Engineer: The target is the probable glycine cleavage system H protein from Thermoplasma acidophilum: MIMTEVPEGLNYTKTHEWYRKDGNTATIGITDYAQSQMTDIVYVDLPKVGDKKKAGDVLLTIESVKSAEDVYSPITGTVTAVNEEVAKHPESINKDPYGSWLVKMAIESEGEHLSASEYRKLIQ

The starting design is a 77-residue minibinder: VDLDELRKASDGYARASRLLPRQKKRYKEVKARYKRVKGVDGEEARELEEELEYIAALIRKYIAKIEMLGRRMRELL

The two are predicted to dock like this:
């Protein structure tokens, strides 16, 4: 039986992103549910530091052996960091999706988001 | 000129333009592996054929995105 982890204290989206706020910075990744649906992740196409995004824009693309999925920005703001270690070892996302952050953004505003409880109901 | 829509179209165009050659290279590599195992390992050959079909569909998707977003940028200018 596959158990999908949904940690408390994170914000979630309907398109299976998580983010955590630390001051004016959001740290963003994909959920355990999303990685499990993709299977083996082999490549991530990260944005560039300085890229401006609106909530709902495509932030990056993740490729697995069987799919290619866009990851949508939960935040209106500017990309301040990308996780190059995850780009070098994309399988880290399968092993630890909540430790394998992809992008950090300076927050201008937040888009629609869900609590862990609300997100669990969405994926059940 | 709607600069937000132009930026969004430009970003998408650039992303598809980066991802397309990756999939073309992947297709060539998987095709070469398929040719080596065809007639030797039927199970592996079938799995590679399915992968080739997937990659081909993805290549078509990126080509269509590049064409569509190229037209949209021209409309926005």
């Amino acid at each position: 039986m596959i158990m999908t982890e949904v940690p408390e204290g994170l914000n979630y989206t309907k398109t299976h992103e998580w983010y955590r706020k630390d001051g004016n910075t959001a740290t963003i990744g994909i959920t355990d549910y999303a990685q499990s649906q993709m299977t083996d992740i082999v490549y991530v196409d990260l944005p560039k530091v300085g890229d401006k995004k609106k909530a709902g824009d495509v932030l990056l693309t993740i490729e697995s052996v069987k799919s290619a999925e866009d990851v949508y920005s939960p935040i209106t703001g500017t990309v301040t960091a990308v996780n190059e270690e995850v780009a070098k070892h994309p399988e880290s996302i399968n092993k630890d999706p909540y430790g394998s952050w992809l992008v950090k953004m300076a927050i201008e505003s937040e888009g629609e988001h869900l609590s862990a409880s609300e997100y669990r109901k969405l994926i059940q | 000129v709607d600069l937000d829509e132009l930026r969004k179209a430009s970003d998408g165009y650039a992303r598809a333009s980066r991802l397309l050659p990756r999939q073309k290279k992947r297709y060539k590599e998987v095709k070469a592996r398929y040719k080596r195992v065809k007639g030797v390992d039927g199970e592996e050959a079938r799995e590679l054929e399915e992968e080739l079909e997937y990659i081909a569909a993805l290549i078509r998707k990126y080509i269509a995105k590049i064409e569509m977003l190229g037209r949209r940028m021209r409309e926005l200018l």

How does it sit?

Analyst: It lays two helices against the target's strands and loops. On helix 1, L19 rests on target Y43, D45 and T61, while R18 and R22 form salt bridges with target D45 and E63. On helix 2, Y54 and L58 lie along target K66 to A68, and K65 pairs with target D70. These structures and all effects on binding are computed estimates, not measurements.

Engineer: Is the K24->V mutant worth synthesizing if my goal is tighter binding?

Analyst: Binder K24, on helix 1, has no lasting contact with the target. Yes, likely worth it: predicted binding is far better, and this becomes the current lead. Valine makes no lasting contact either, and binder D11 loses its salt bridge to target K53, so the contacts don't explain the gain.

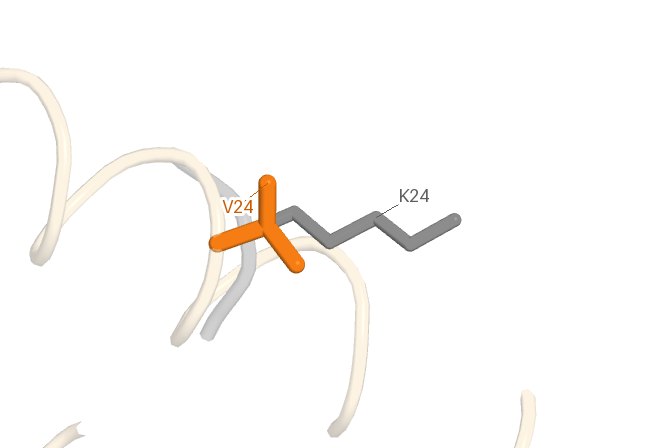
K24->V, with the old side chain gray and the new one orange; target residues, blue in close-ups, are too distant to appear here. The close-ups each come from a single predicted structure, whose polar contacts are dashed; the description keeps to bonds found in a majority of the models.

Engineer: Tell me whether L19->I affects how the binder binds the target.

Analyst: Binder L19 sits against target Y43, D45 and T61. It seems to: predicted binding weakens. Isoleucine reaches only T61, and binder Y62 loses a hydrogen bond to target E63, though binder R22 gains one to target Y43. Branching next to the backbone probably fits this patch less well.

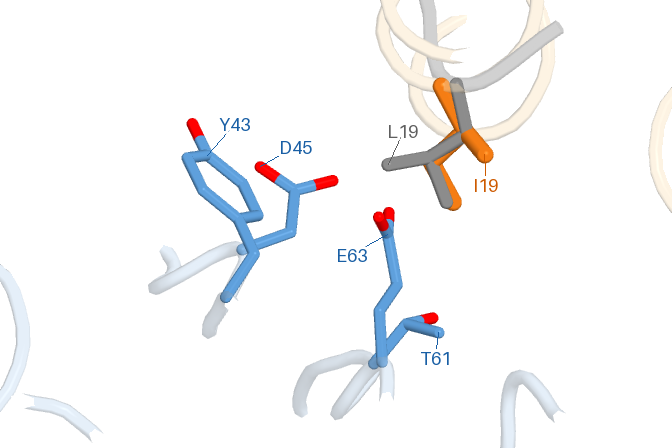
L19->I beside target Y43, D45, T61 and E63.

Engineer: Could you help me understand the effect of L19->H on how well the binder recognises the target?

Analyst: This replaces the same leucine over target Y43, D45 and T61. Predicted recognition suffers greatly, and the binder has no reliable placement. Taken with isoleucine, that suggests the patch needs both leucine's shape and its nonpolar surface.

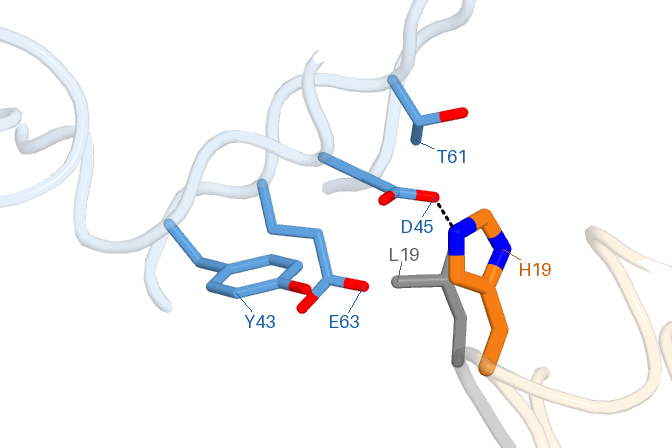
L19->H beside target Y43, D45, T61 and E63.

Engineer: Is L58->I worth making for tighter binding?

Analyst: In the current lead, L58 on helix 2 touches target K66, S67 and A68. Yes, likely: modelled binding improves, so the edit joins K24->V. Isoleucine keeps K66 and S67 but leaves A68, and binder K61 gains a salt bridge to target E69. The new shape may let the helix settle where that pair can form.

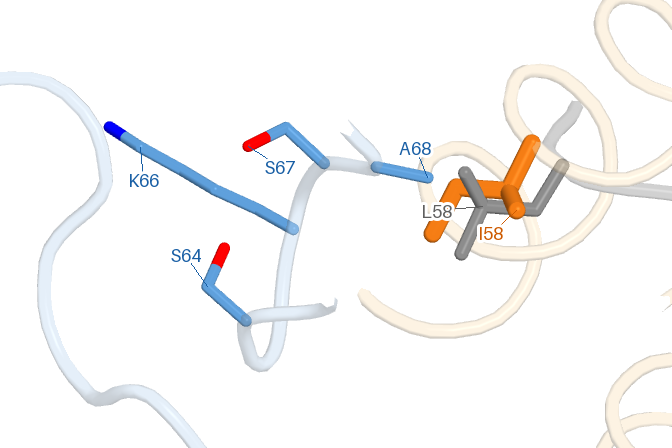
L58->I near target S64, K66, S67 and A68.

Engineer: Does Y62->T affect binding?

Analyst: Y62, on binder helix 2, hydrogen-bonds to target E63 and leans on target A68. It seems to: computed binding weakens. Threonine makes no stable contact, and binder R22 loses its salt bridge to E63, although binder Q23 now lies against that glutamate. Threonine's hydroxyl probably lacks the reach of tyrosine's.

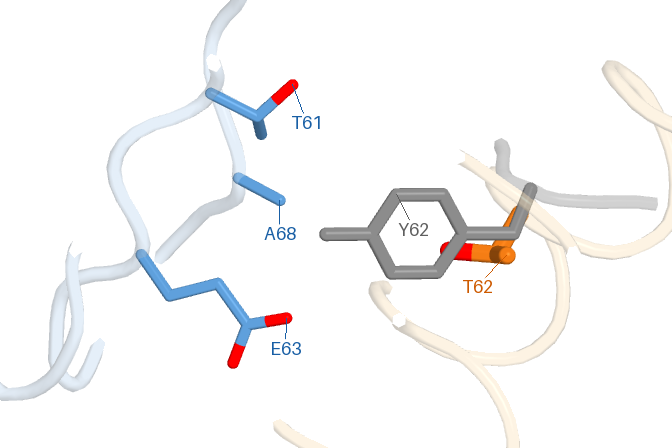
Y62->T with target T61, E63 and A68.

Engineer: I wonder what R15->F does to recognition.

Analyst: R15, on binder helix 1, rests on target V58, near the like charge of target K53. Predicted recognition suffers badly, with no dependable bound arrangement. Any relief from charge repulsion is apparently outweighed, perhaps because a rigid ring cannot replace a flexible, charged side chain.

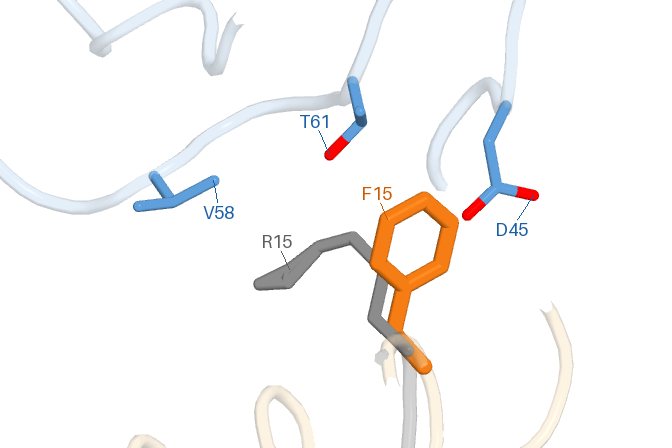
R15->F laid onto the current lead's pose, with target D45, V58 and T61.

Engineer: Would I58->Q be worth synthesizing?

Analyst: Binder I58 lies against target K66 and S67. No, it is predicted to bind far worse, and its position on the target becomes uncertain. Leucine and isoleucine both outperform glutamine, so this spot probably prefers a nonpolar side chain.

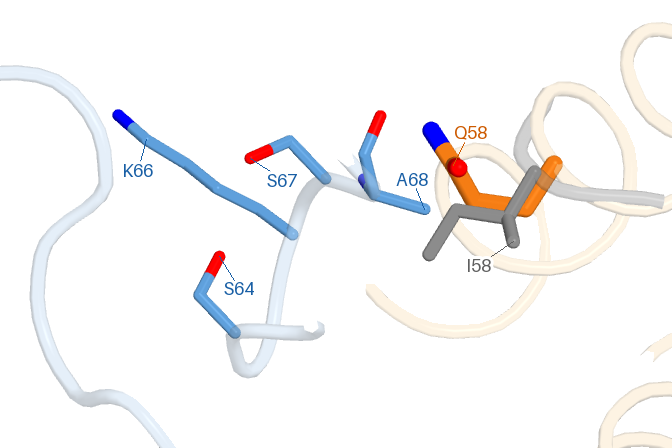
I58->Q overlaid on the current lead's pose, near target S64, K66, S67 and A68.

Engineer: Tell me whether R22->V changes binding.

Analyst: R22, on binder helix 1, lies on target Y43 and pairs with target E63. It seems to: predicted binding weakens sharply, and no clear docking emerges. Short, neutral valine cannot make the salt bridge and probably misses the ring too.

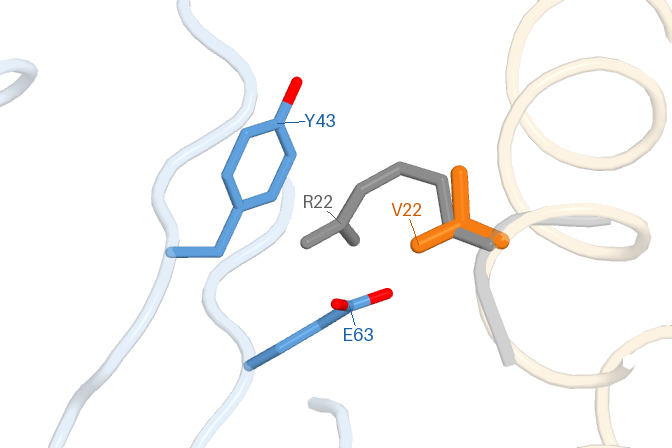
R22->V laid onto the current lead's pose, with target Y43 and E63.

Engineer: How does Q23->K bear on recognition?

Analyst: Q23, next along binder helix 1, hydrogen-bonds to target E63. Modelled recognition suffers greatly, leaving no trustworthy pose. Lysine near a glutamate sounds attractive, but binder R22 already pairs with E63, and another positive charge may crowd that arrangement.

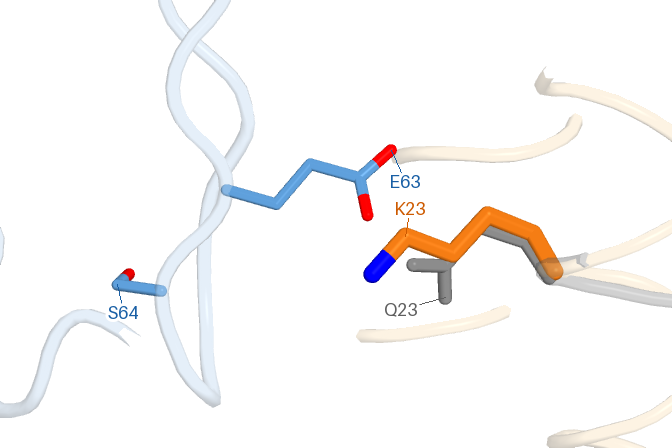
Q23->K overlaid on the current lead's pose, with target E63 and S64.

Engineer: Should I synthesize I58->G for tighter binding?

Analyst: This removes the binder side chain covering target K66 and S67. No, it is expected to bind far worse. Glycine holds no contact and may loosen the helix, which again points to a need for nonpolar bulk here.

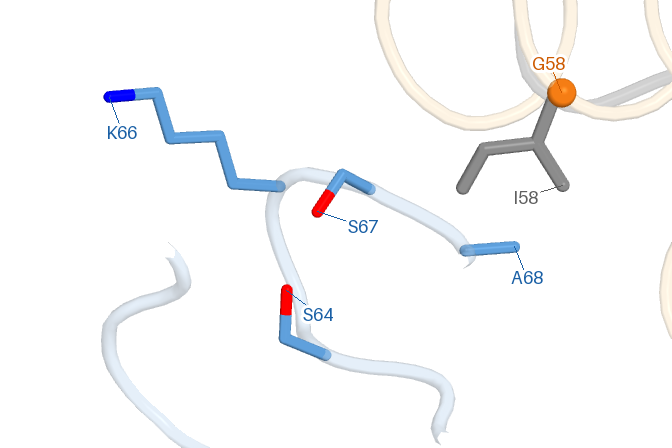
I58->G near target S64, K66, S67 and A68.

Engineer: Does R15->A make a difference to binding?

Analyst: That is the binder arginine on target V58, close to target K53. It seems to: predicted binding weakens greatly, without a settled placement. Both a small and a large nonpolar replacement fare poorly, so arginine's charge and reach probably matter.

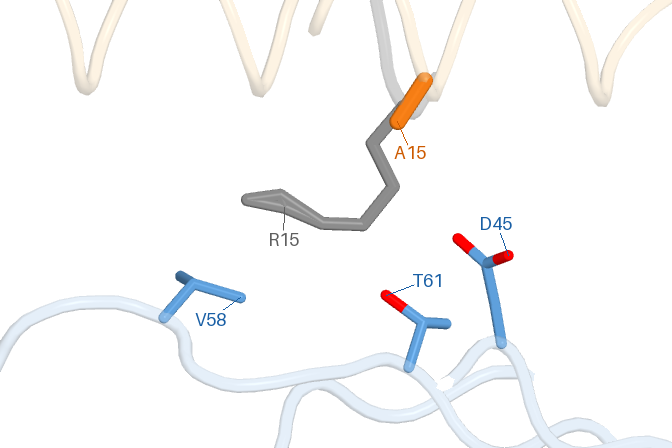
R15->A laid onto the current lead's pose, with target D45, V58 and T61.

Engineer: Help me understand what R74->A does to recognition.

Analyst: R74, late in binder helix 2, makes no consistent target contact. Predicted recognition looks essentially the same, so the current lead keeps arginine. Alanine doesn't engage the target either, which probably explains the tolerance.

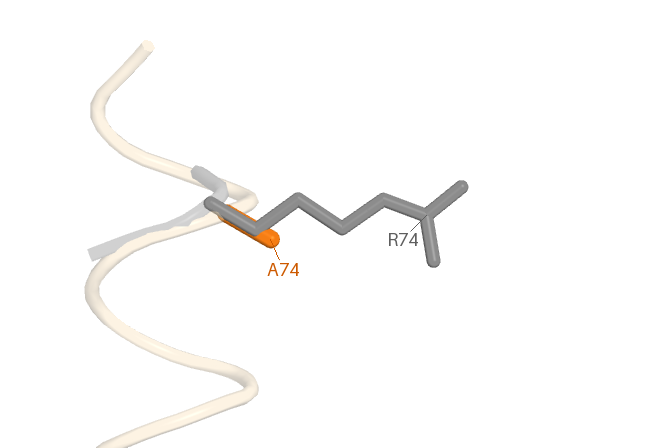
R74->A, with no target residue close enough to draw.

Engineer: Is the E53->A mutant worth making?

Analyst: Binder E53, on helix 2, has no regular partner on the target. Probably not; computed binding looks unchanged, and the edit is left out. Alanine also finds no partner, so this side chain likely contributes little.

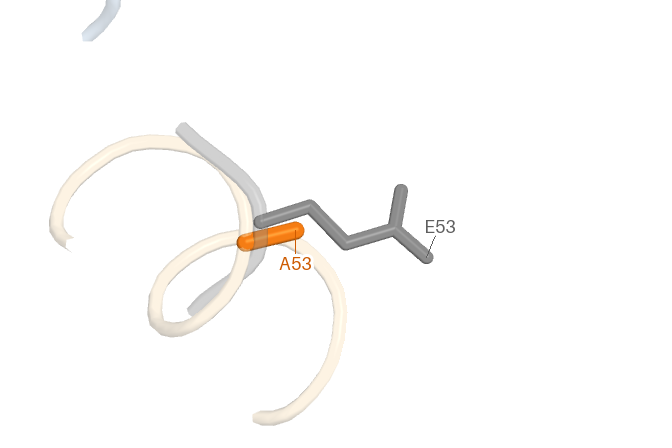
E53->A, with no target residue near enough to show.

Engineer: Tell me whether R26->Y affects binding.

Analyst: R26, on binder helix 1, hydrogen-bonds to the backbone of target V65, in a loop. It seems to: predicted binding drops steeply, and the bound geometry is uncertain. A stiff tyrosine probably cannot reach that backbone as arginine does.

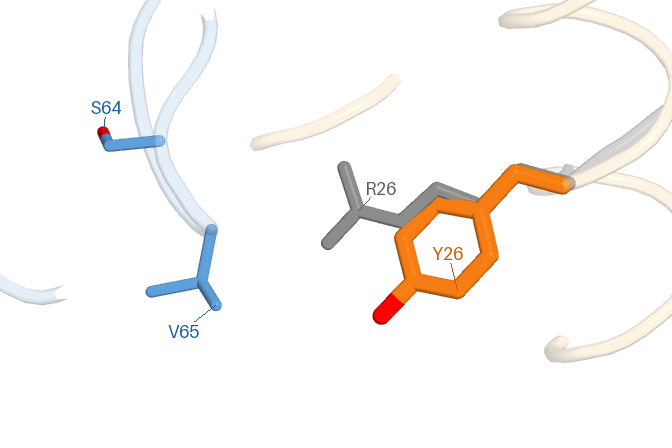
R26->Y overlaid on the current lead's pose, with target S64 and V65.

Engineer: I wonder how K8->I affects recognition.

Analyst: In the current lead, K8 on helix 1 touches target D57 and forms a salt bridge with it. Modelled recognition suffers severely. Isoleucine keeps no stable contact, and losing the charge pair is a plausible cause.

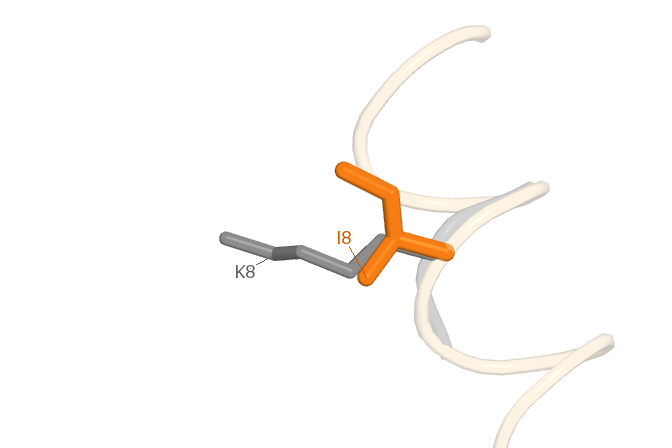
K8->I, with the old binder laid onto the new pose and no target residue close enough to draw.

Engineer: Is A9->L worth synthesizing?

Analyst: A9, on binder helix 1, has no lasting target contact. No, it is predicted to bind far worse, with no reliable docking. The contacts don't explain this, though a larger side chain might disturb the binder's own packing.

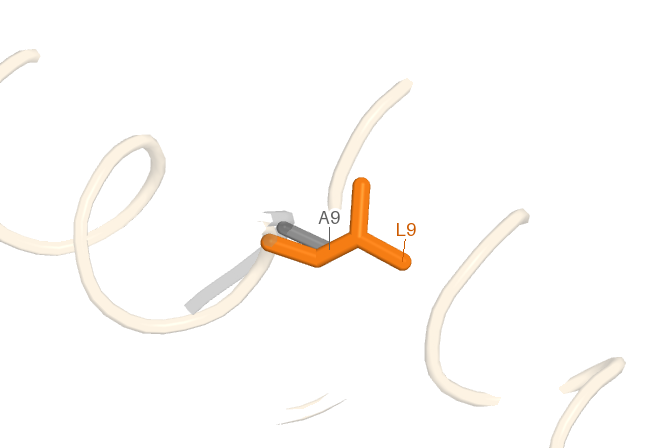
A9->L laid onto the current lead's pose, with no target residue near enough to show.

Engineer: Does L69->Y alter binding?

Analyst: L69, on binder helix 2, doesn't consistently reach the target. It seems to: predicted binding improves, and this mutant becomes the current lead. Tyrosine only grazes target V58, but binder R15 leaves V58 to rest on target L60 and engage target D45 through a salt bridge and a backbone hydrogen bond. The gain may come from steering that arginine toward better partners.

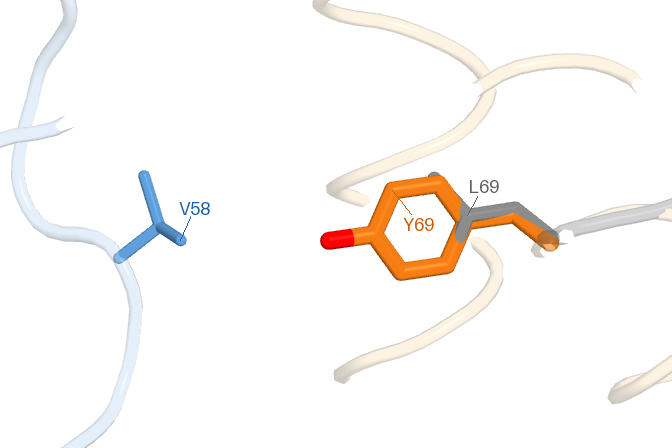
L69->Y beside target V58.

Engineer: What does E5->L mean for recognition?

Analyst: E5, early in binder helix 1, holds no stable target contact. Predicted recognition suffers greatly. Leucine makes none either, but the binder shifts, and its R15 loses both target L60 and the hydrogen bond to target D45's backbone. Those losses may account for the drop, though the contacts don't explain the shift.

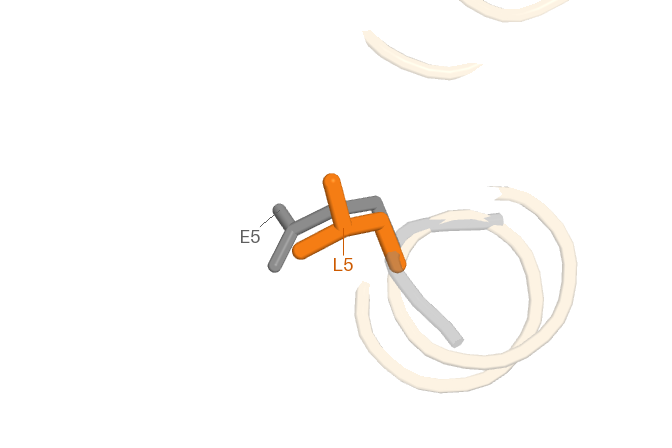
E5->L, with the old binder laid onto the new pose and no target residue close enough to draw.

Engineer: Would R18->E be worth making for tighter binding?

Analyst: R18, on binder helix 1, forms a salt bridge with target D45. No, it is expected to bind far worse, and no convincing pose remains. Glutamate presumably turns that attraction into repulsion.

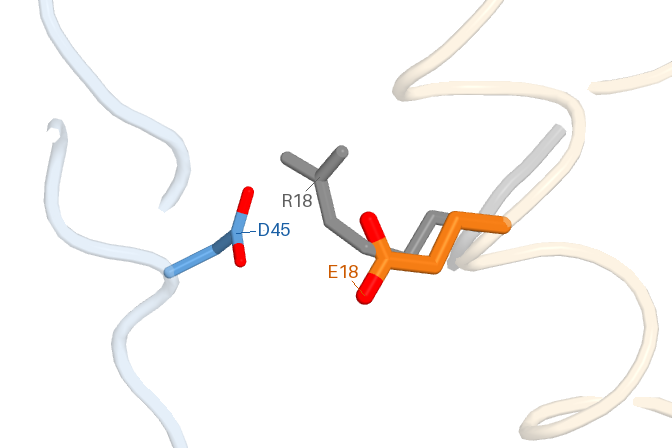
R18->E overlaid on the current lead's pose, with target D45.

Engineer: Which design ranks best overall?

Analyst: K24->V + L58->I + L69->Y, predicted to bind far better than the start, with a confidently modelled interface: VDLDELRKASDGYARASRLLPRQVKRYKEVKARYKRVKGVDGEEARELEEELEYIAAIIRKYIAKIEMYGRRMRELL

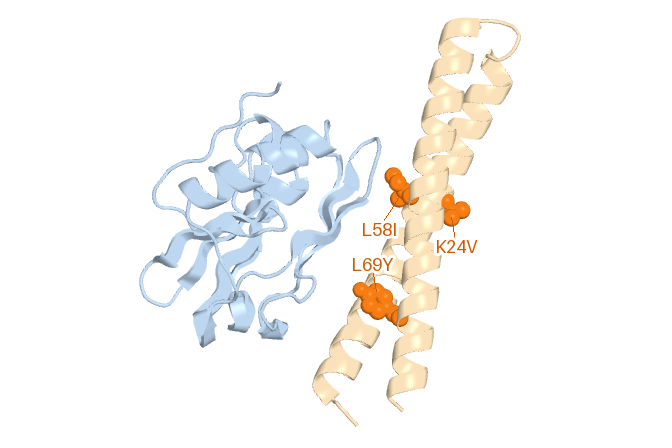
The whole final complex, target pale blue and binder pale orange, with the side chains from K24->V + L58->I + L69->Y as orange spheres.

Engineer: So what does this target want from a binder?

Analyst: The predictions favor two well-fitted nonpolar side chains: leucine at binder position 19 over target Y43, D45 and T61, and isoleucine at 58 against target K66 and S67. Around them, they favor long positive side chains facing acids: binder R15 and R18 at target D45, R22 at target E63, K61 at target E69 and K65 at target D70. Target D57 pairs with binder K8 in an earlier lead and binder R7 in the final design. Binder Q23 and Y62 supply hydrogen bonds to target E63, and binder R26 to the backbone of target V65.

They also favor valine at binder position 24 and tyrosine at 69, despite little or no direct contact. They disfavor replacing the arginines at 15, 18, 22 or 26, removing the charge at 8, putting lysine at 23, shortening 62, or giving up the nonpolar fit at 19 or 58. Lack of contact doesn't make a binder position free to change: alanine looks tolerated at 53 and 74, but leucine at 5 or 9 is predicted to weaken binding greatly.